Design review of a minibinder against an Acidihalobacter HMA domain-containing protein

The binder covered a surface made mostly of beta strands on an HMA domain-containing protein from Acidihalobacter. This patch took in the N-terminus of the target sequence and mixed nonpolar side chains with polar and charged ones. All structures and binding outcomes described here were computed, and none was measured.

Target sequence, which may be one domain of the protein: MQSFELQIGSMHCNGCALRLEQMLKRVSGVSAVKVSYQDGQARLIIDPDATSPEKLVALVTDAGFTAKTTLEGRRHDEHRT

Starting binder, 82 residues: SMIRYLAYVVYYLRRKGLLSEEQFEAAVRFLRAAERREEGGSEEEYERLLDEFKLILLEVYRKADEETAEMIMEALMRLFSR

The predicted pose of the binder on its target:
Amino acid sequence: MQSFELQIGSMHCNGCALRLEQMLKRVSGVSAVKVSYQDGQARLIIDPDATSPEKLVALVTDAGFTAKTTLEGRRHDEHRT
Amino acid sequence: SMIRYLAYVVYYLRRKGLLSEEQFEAAVRFLRAAERREEGGSEEEYERLLDEFKLILLEVYRKADEETAEMIMEALMRLFSR
């Protein structure tokens, strides 16, 4: 499993964040998700064999929000991994 | 250190009544394997027990209250991100 974060825009209240969180919880391959209205982000643990960050960005966008990965710390120091 | 942080999380969950006795025992086995790994212990034992510990956290996460779920998610992000 892998973790990643999304920056989420166009959430206008905590109810939006909760609905988005519930939607994401039902996606096959999402093992855990927390959506924070206050921070404008989602944190996810996923099964990369069943879903992907790109697929989840598309789902969030289709639901009417903006979403992009938070660089994922991938500016990496190489490592490793 | 990461082991001390995870031990805090395990005991917090136990005080909240969120761990069965089996889950608590498995979590302690993981923490001890993590200590042994830092001293040159088995990487295979550590990885197997780490996998079990991750699943315990995910199971508890699904039923925890909001504040506890936040603590569990922080631990999960650290454990799964590598």

The binder met the target with its third and fourth helices. Each mutant was made from the current lead, initially the starting design, and compared with it.

The first mutant combined A69Y and F80M in helix 4 with S81F in the loop after it. Binder Phe80 had rested against target Met1, Ser3 and Ile45, while Ala69 and Ser81 only grazed target Lys34 and Ser3, respectively. Checked in silico, it looked like a large downgrade. No reliable binding arrangement emerged, and the loss could not be assigned to one edit.

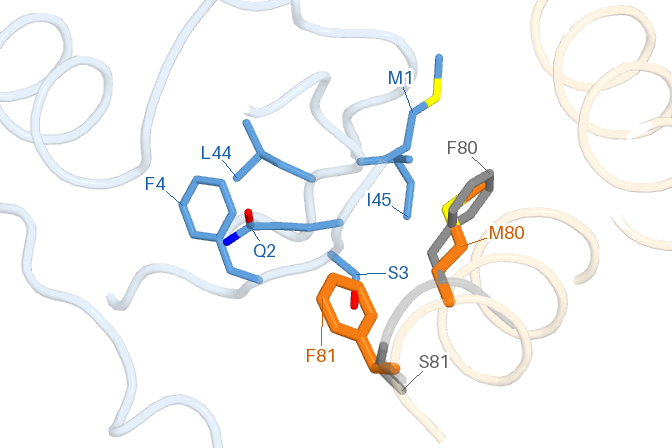
F80M and S81F are overlaid on the earlier pose near target Met1, Ser3 and Ile45, with old side chains gray, new ones orange and target residues blue. Only one of the repeated predictions is pictured each time, with dashes for its possible hydrogen bonds; the text goes by what most predictions agree on, which may be fewer bonds.

E70T replaced a helix 4 glutamate that formed a salt bridge with target Arg43. Predicted binding after this edit deteriorated. The binder could not be placed with confidence, plausibly because a short, neutral threonine cannot supply the charge that paired with the arginine.

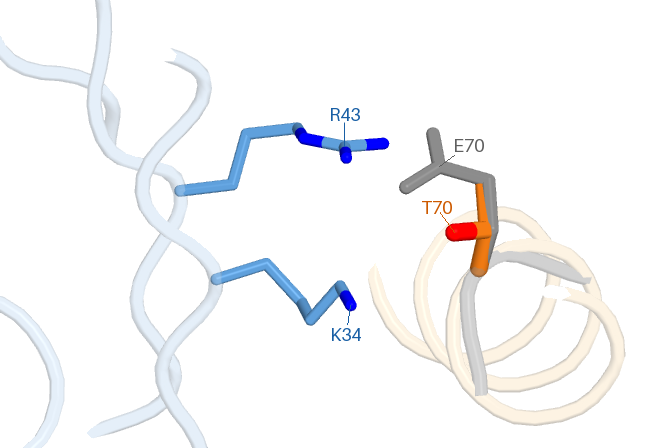
E70T is overlaid on the earlier pose beside target Lys34 and Arg43.

E66R and E74K reversed two charges on helix 4, where Glu66 had formed a salt bridge with target Lys34 and Glu74 had brushed target Arg43. Predicted affinity was flagged as sharply down. The bound position became uncertain. Positive side chains facing a lysine and an arginine probably turned attraction into repulsion.

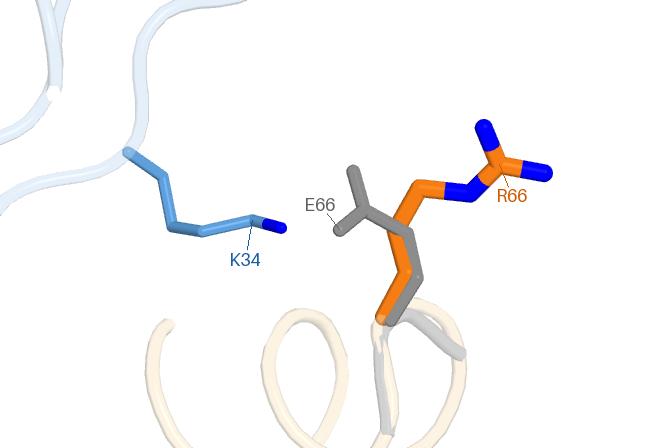
E66R is overlaid on the earlier pose beside target Lys34.

E70R and F80W changed both the glutamate paired with target Arg43 and the ring lying on target Met1, Ser3 and Ile45. On computational checking, the pair looked like a major downgrade. There was no dependable model of the complex. Repulsion between arginines was a likely cause, though the larger tryptophan may also have fitted poorly.

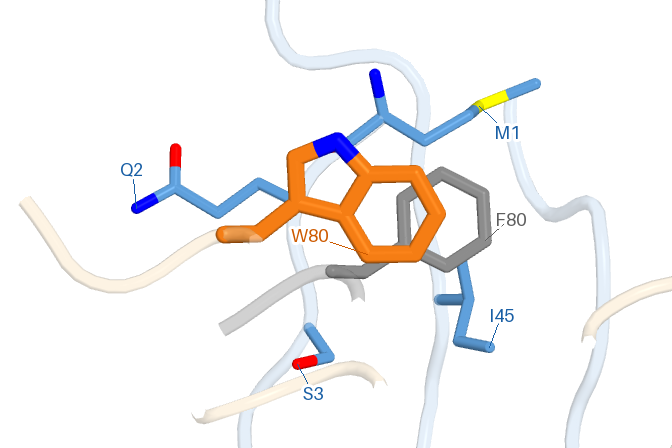
F80W is shown with target Met1, Gln2, Ser3 and Ile45.

A69V enlarged the helix 4 alanine that scarcely reached target Lys34. Modelled binding of the target improved, and this mutant became the current lead. Val69 packed against that lysine, and binder Met73 gained contact with target Leu44. A lysine has a nonpolar stem below its charge, and covering it may have helped in this version of the binder.

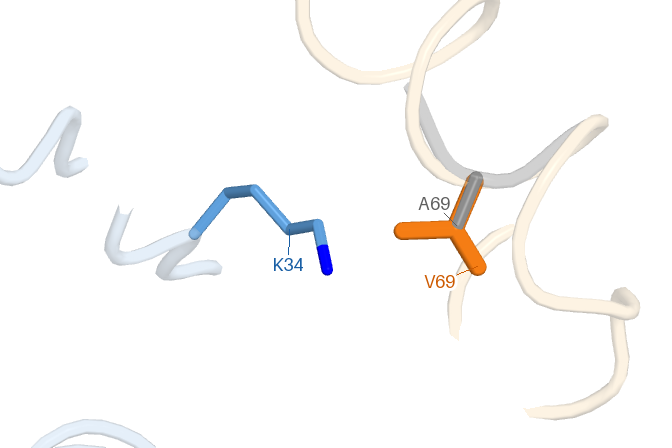
A69V is shown with target Lys34.

K54N and Y61F in helix 3 came with F80N in helix 4. Binder Lys54 had made no lasting contact, Tyr61 had touched target Ala32 and hydrogen-bonded to the backbone of target Val33, and Phe80 had lain on target Met1 and Ile45. Predicted affinity was flagged as up, and all three edits passed into the current lead.

Binder Asn54 now touched target Met1, while Phe61, lacking the hydroxyl, packed against target Ala32 and Lys34. Asn80 lay against target Met1 and Gln2, and its backbone formed hydrogen bonds with target Ser3, including one between the two main chains. The backbones of binder Met77 and Ser81 also bonded to that serine, and Met77 reached target Phe4. Removing the ring at position 80 may have let the end of the helix approach the strand, but no edit was tested alone.

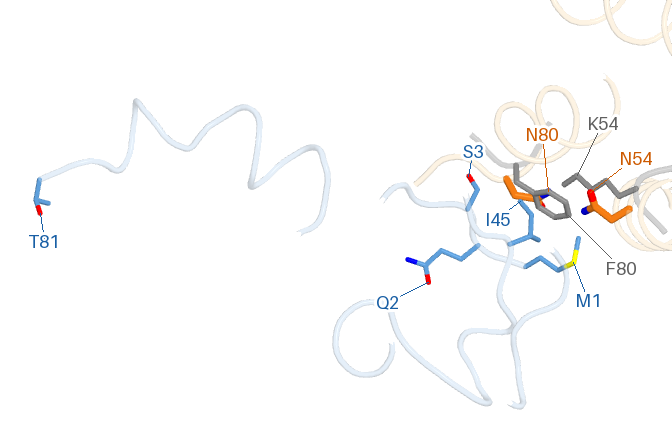
F80N and K54N are shown with target Met1, Gln2, Ser3 and Ile45.

N54W and M77L altered the asparagine on target Met1 and a helix 4 methionine that spanned target Ser3, Phe4, Glu5 and Arg43. In silico, the mutant looked like a severe downgrade. It had no trustworthy placement. Branched leucine may have lacked methionine's reach, or tryptophan may have crowded the target's N-terminus.

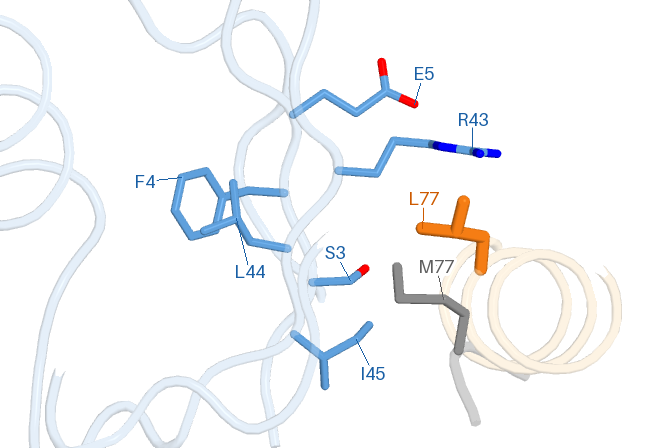
M77L is shown with target Ser3, Phe4, Glu5 and Arg43.

M73F put a ring in place of the helix 4 methionine that contacted target Ala32, Lys34, Arg43, Leu44 and Ile45. Computed binding deteriorated greatly. Phe73 touched target Ala32, Val33, Lys34 and Arg43, but not Leu44 or Ile45. Binder Phe61 and Val69 both lost target Lys34, and Met77 exchanged target Glu5 for Ile45. The rigid ring seemed to disturb packing that a flexible methionine had allowed.

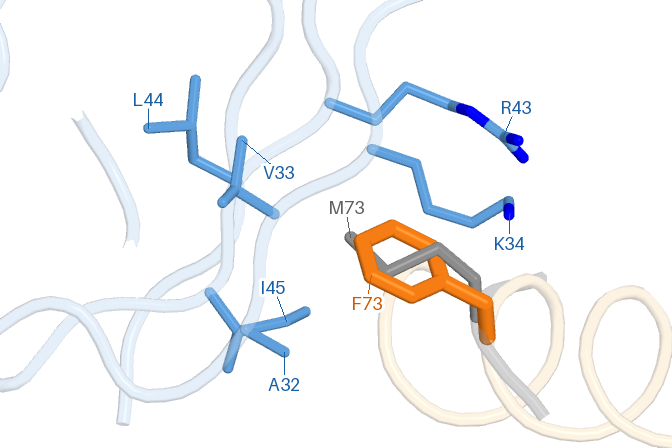
M73F is shown with target Ala32, Val33, Lys34, Arg43, Leu44 and Ile45.

L58P replaced a helix 3 leucine that sat against target Met1 and Ser31. The flag on expected affinity was far down. No convincing complex was obtained. Proline lacks the backbone hydrogen used in helical bonding, so it probably distorted the helix as well as removing leucine's packing.

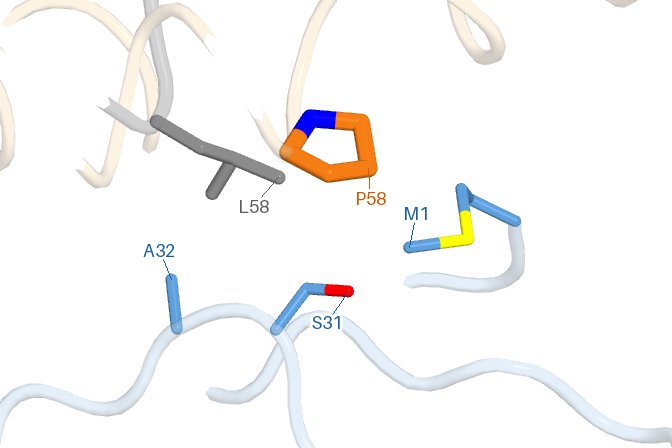
L58P is shown with target Met1, Ser31 and Ala32.

V69A and R82S removed the valine on target Lys34 and changed the binder's terminal arginine, which had no persistent target contact. Checked in silico, the pair looked like an upgrade and became the current lead. Ala69 only skimmed target Lys34, and Ser82 found no stable partner. Binder Glu70 gained packing on that lysine, while Met73 lost target Leu44. These contacts did not clearly explain the gain. Since valine had earlier been favored over alanine, removing the terminal arginine may have been what helped, or the intervening edits may have changed the preference at position 69.

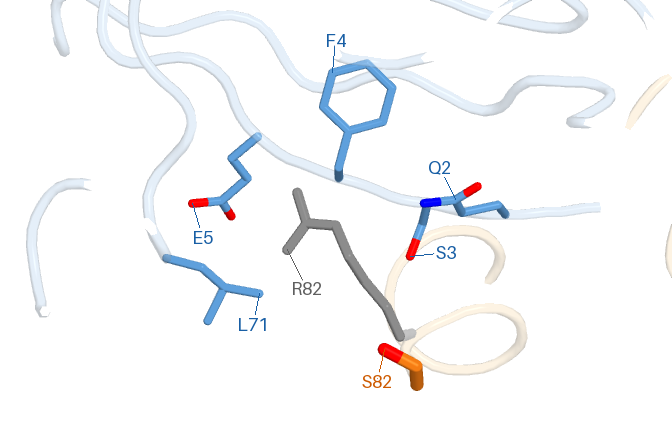
R82S is shown with target Gln2, Ser3, Phe4 and Glu5.

N54F exchanged the helix 3 asparagine on target Met1 for an aromatic residue. Predicted binding of the target deteriorated sharply. Phe54 reached target Met1 and Ile45, and binder Asn80 gained a hydrogen bond to the backbone of target Met1 and packing on target Ser3. However, Leu58 lost target Met1, Glu70 lost its packing on target Lys34, and Met77 lost its hydrogen bond to target Ser3. The ring apparently made its contacts at the expense of more useful ones.

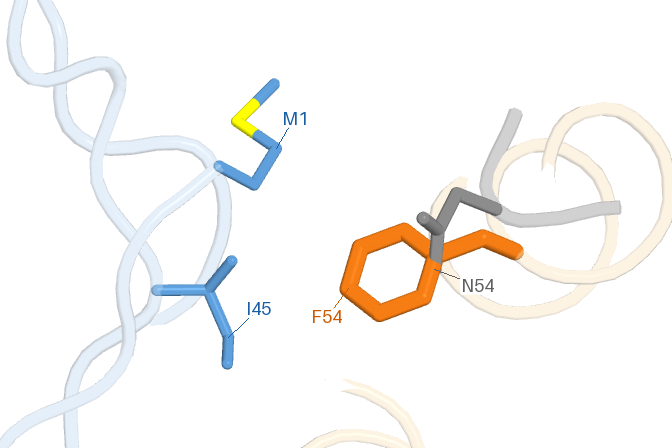
N54F is shown with target Met1 and Ile45.

R62I, E70F and L76N were made together. Arg62 in helix 3 had grazed target Ser31, while in helix 4 Glu70 had engaged target Lys34 and Arg43 and Leu76 had covered target Ile45. The computed result looked like a large downgrade. With the placement unresolved, the likeliest explanations were the loss of a salt bridge and a polar amide facing the isoleucine.

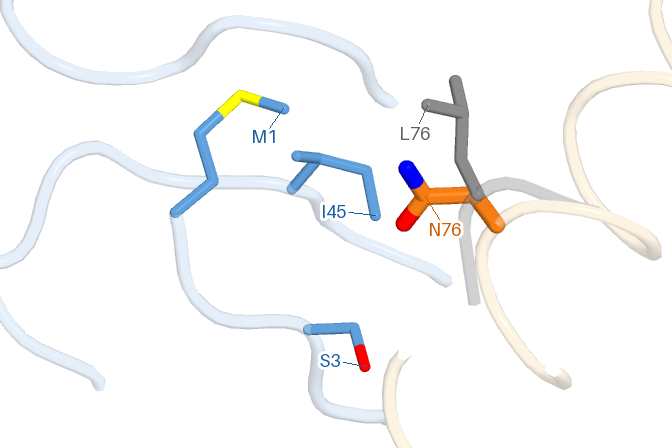
L76N is overlaid on the earlier pose near target Met1, Ser3 and Ile45.

L58P and R62Y changed the helix 3 leucine on target Met1 and Ser31 and the arginine that lightly touched the same serine. Modelled binding after these edits deteriorated markedly. Pro58 kept only target Ser31. Tyr62 packed against target Lys25 and Ala32 and hydrogen-bonded to the backbone of target Val33, and binder Glu70 gained a salt bridge with target Lys34. The added contacts presumably could not offset the proline, which had already fared badly alone.

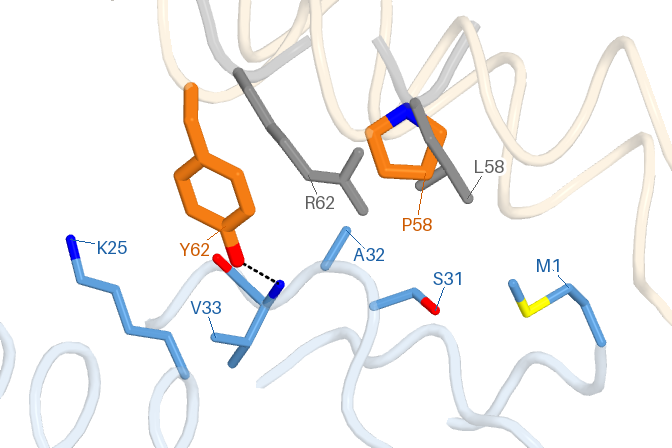
R62Y and L58P are shown with target Met1, Lys25, Ser31, Ala32 and Val33.

M77A shortened the methionine lying across target Ser3, Phe4, Glu5 and Arg43. Predicted affinity was flagged as steeply down. Ala77 kept the backbone hydrogen bond to target Ser3 but none of the packing. Binder Glu70 also lost its salt bridge with target Arg43, and Asn80 lost target Gln2 and a hydrogen bond to target Ser3. The long side chain thus appeared to support neighboring contacts as well as its own.

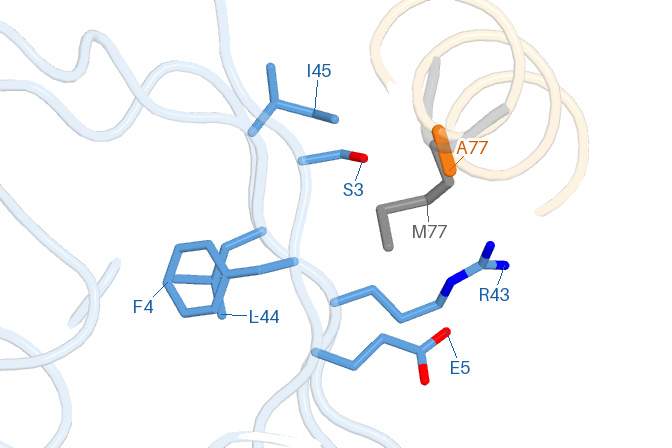
M77A is shown with target Ser3, Phe4, Glu5 and Arg43.

N54S put a smaller polar residue in place of the asparagine touching target Met1. Checked computationally, it looked like a downgrade. Ser54 still touched that methionine, so the contacts offered no clear explanation. Asparagine may simply have filled the space better.

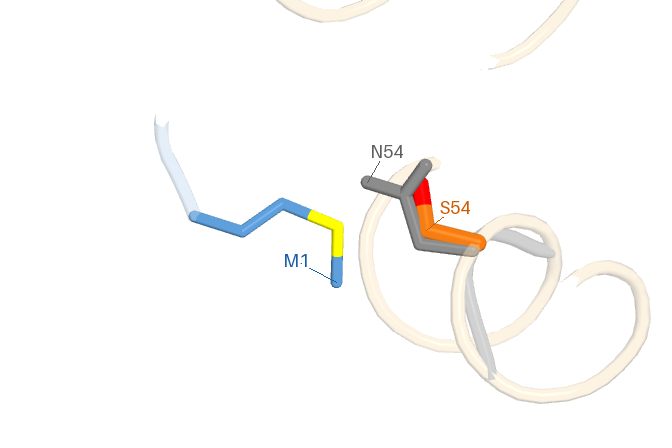
N54S is shown beside target Met1, with the old binder overlaid on the new pose.

N54E and N80F replaced two asparagines that touched target Met1, of which Asn80 also contacted target Gln2 and bonded through its backbone to target Ser3. Expected binding deteriorated substantially. Glu54 made no steady contact, and Phe80 returned to target Met1, Ser3 and Ile45. The backbone hydrogen bonds from binder positions 77, 80 and 81 to that serine all disappeared, and Met77 lost target Phe4. This supported the idea that a ring at position 80 held the helix off the strand, although Glu54 may have shared the blame.

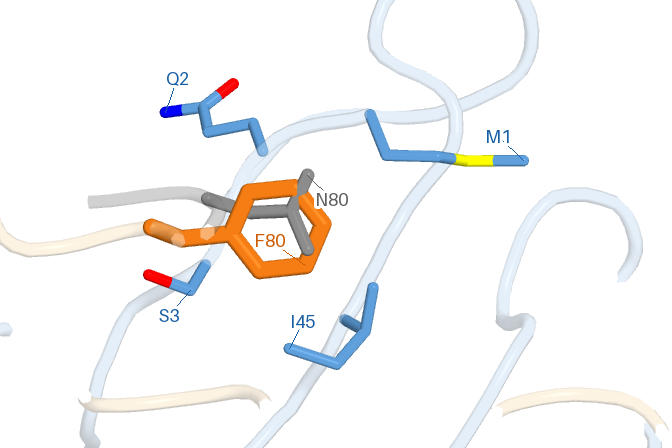
N80F is shown with target Met1, Gln2, Ser3 and Ile45.

A69M, M73L and L76R ran along one face of helix 4. Ala69 had brushed target Lys34, Met73 had spanned target Ala32, Val33, Lys34, Arg43 and Ile45, and Leu76 had shared that isoleucine. In silico, this looked like a major downgrade. No binding geometry could be trusted. Reshaping the central packing and placing a charge by the isoleucine were both plausible causes.

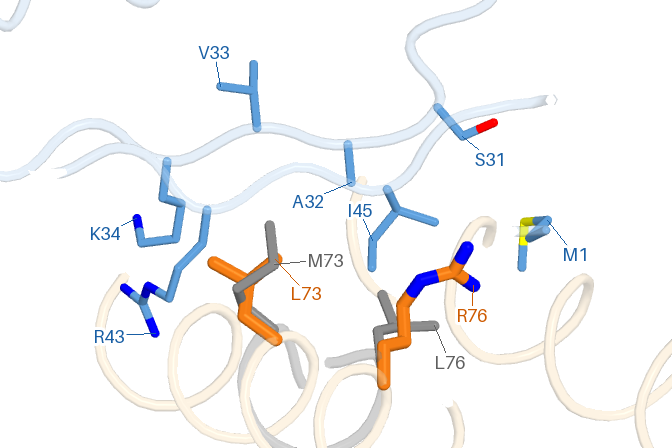
M73L and L76R are overlaid on the earlier pose near target Ala32, Val33, Lys34, Arg43 and Ile45.

E66Y, N80H and S81H changed the glutamate paired with target Lys34 and two residues whose backbones bonded to target Ser3. Computed affinity was flagged as far down. The binder had no well-defined position. Tyrosine could not keep the salt bridge, and the histidine rings may have obstructed the close approach to the strand, but these effects were not separated.

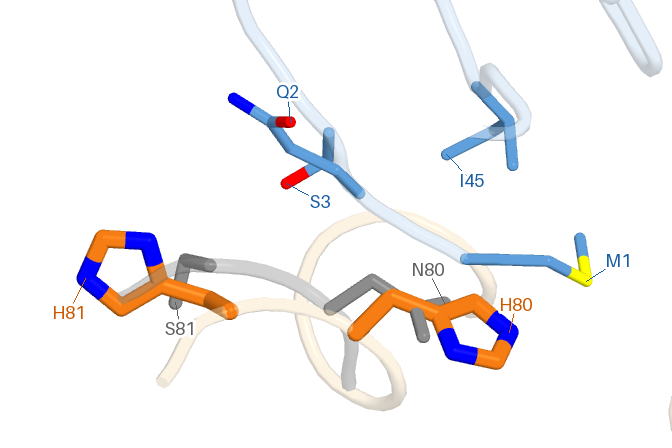
N80H and S81H are shown with target Met1, Gln2, Ser3 and Ile45.

The best design overall was the lead produced by V69A and R82S. It differed from the start by K54N, Y61F, F80N and R82S, with position 69 back at alanine. It was predicted to bind far better than the starting design, and its interface was modelled with confidence.

Final binder: SMIRYLAYVVYYLRRKGLLSEEQFEAAVRFLRAAERREEGGSEEEYERLLDEFNLILLEVFRKADEETAEMIMEALMRLNSS

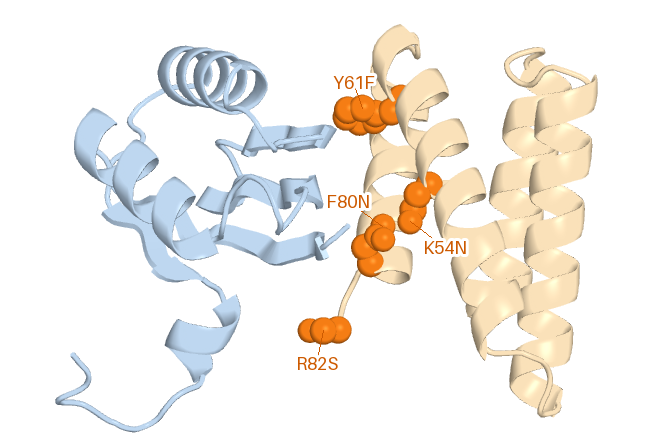
The whole final complex is shown with the target pale blue, the binder pale orange and the side chains that differ from the start as orange spheres.

For this target, the predictions favored a flexible nonpolar center on helix 4: Met73 across target Ala32, Val33, Lys34, Arg43 and Ile45, Met77 across target Ser3, Phe4, Glu5 and Arg43, and Leu76 on target Ile45. Beside it they favored acidic residues, with binder Glu66 facing target Lys34 and Glu70 facing target Arg43, and a small alanine or valine at position 69. Helix 3 contributed Asn54 and Leu58 on target Met1 and Phe61 on target Ala32 and Lys34. Compact Asn80 and Ser81 accompanied the binder's backbone hydrogen bonds to target Ser3. The preferences at binder positions 61, 66, 76, 80, 81 and 82 rested only on combined edits and were less certain.

The predictions disfavored proline at binder position 58, a ring at 54 or 73, shortening Asn54 or Met77, and removing the charge at 70. Combined edits also argued against positive charges opposite target Lys34 and Arg43, polar residues at binder position 76, and bulky ones at 80 and 81. New aromatic contacts did not improve predicted binding when they came at the cost of the existing packing.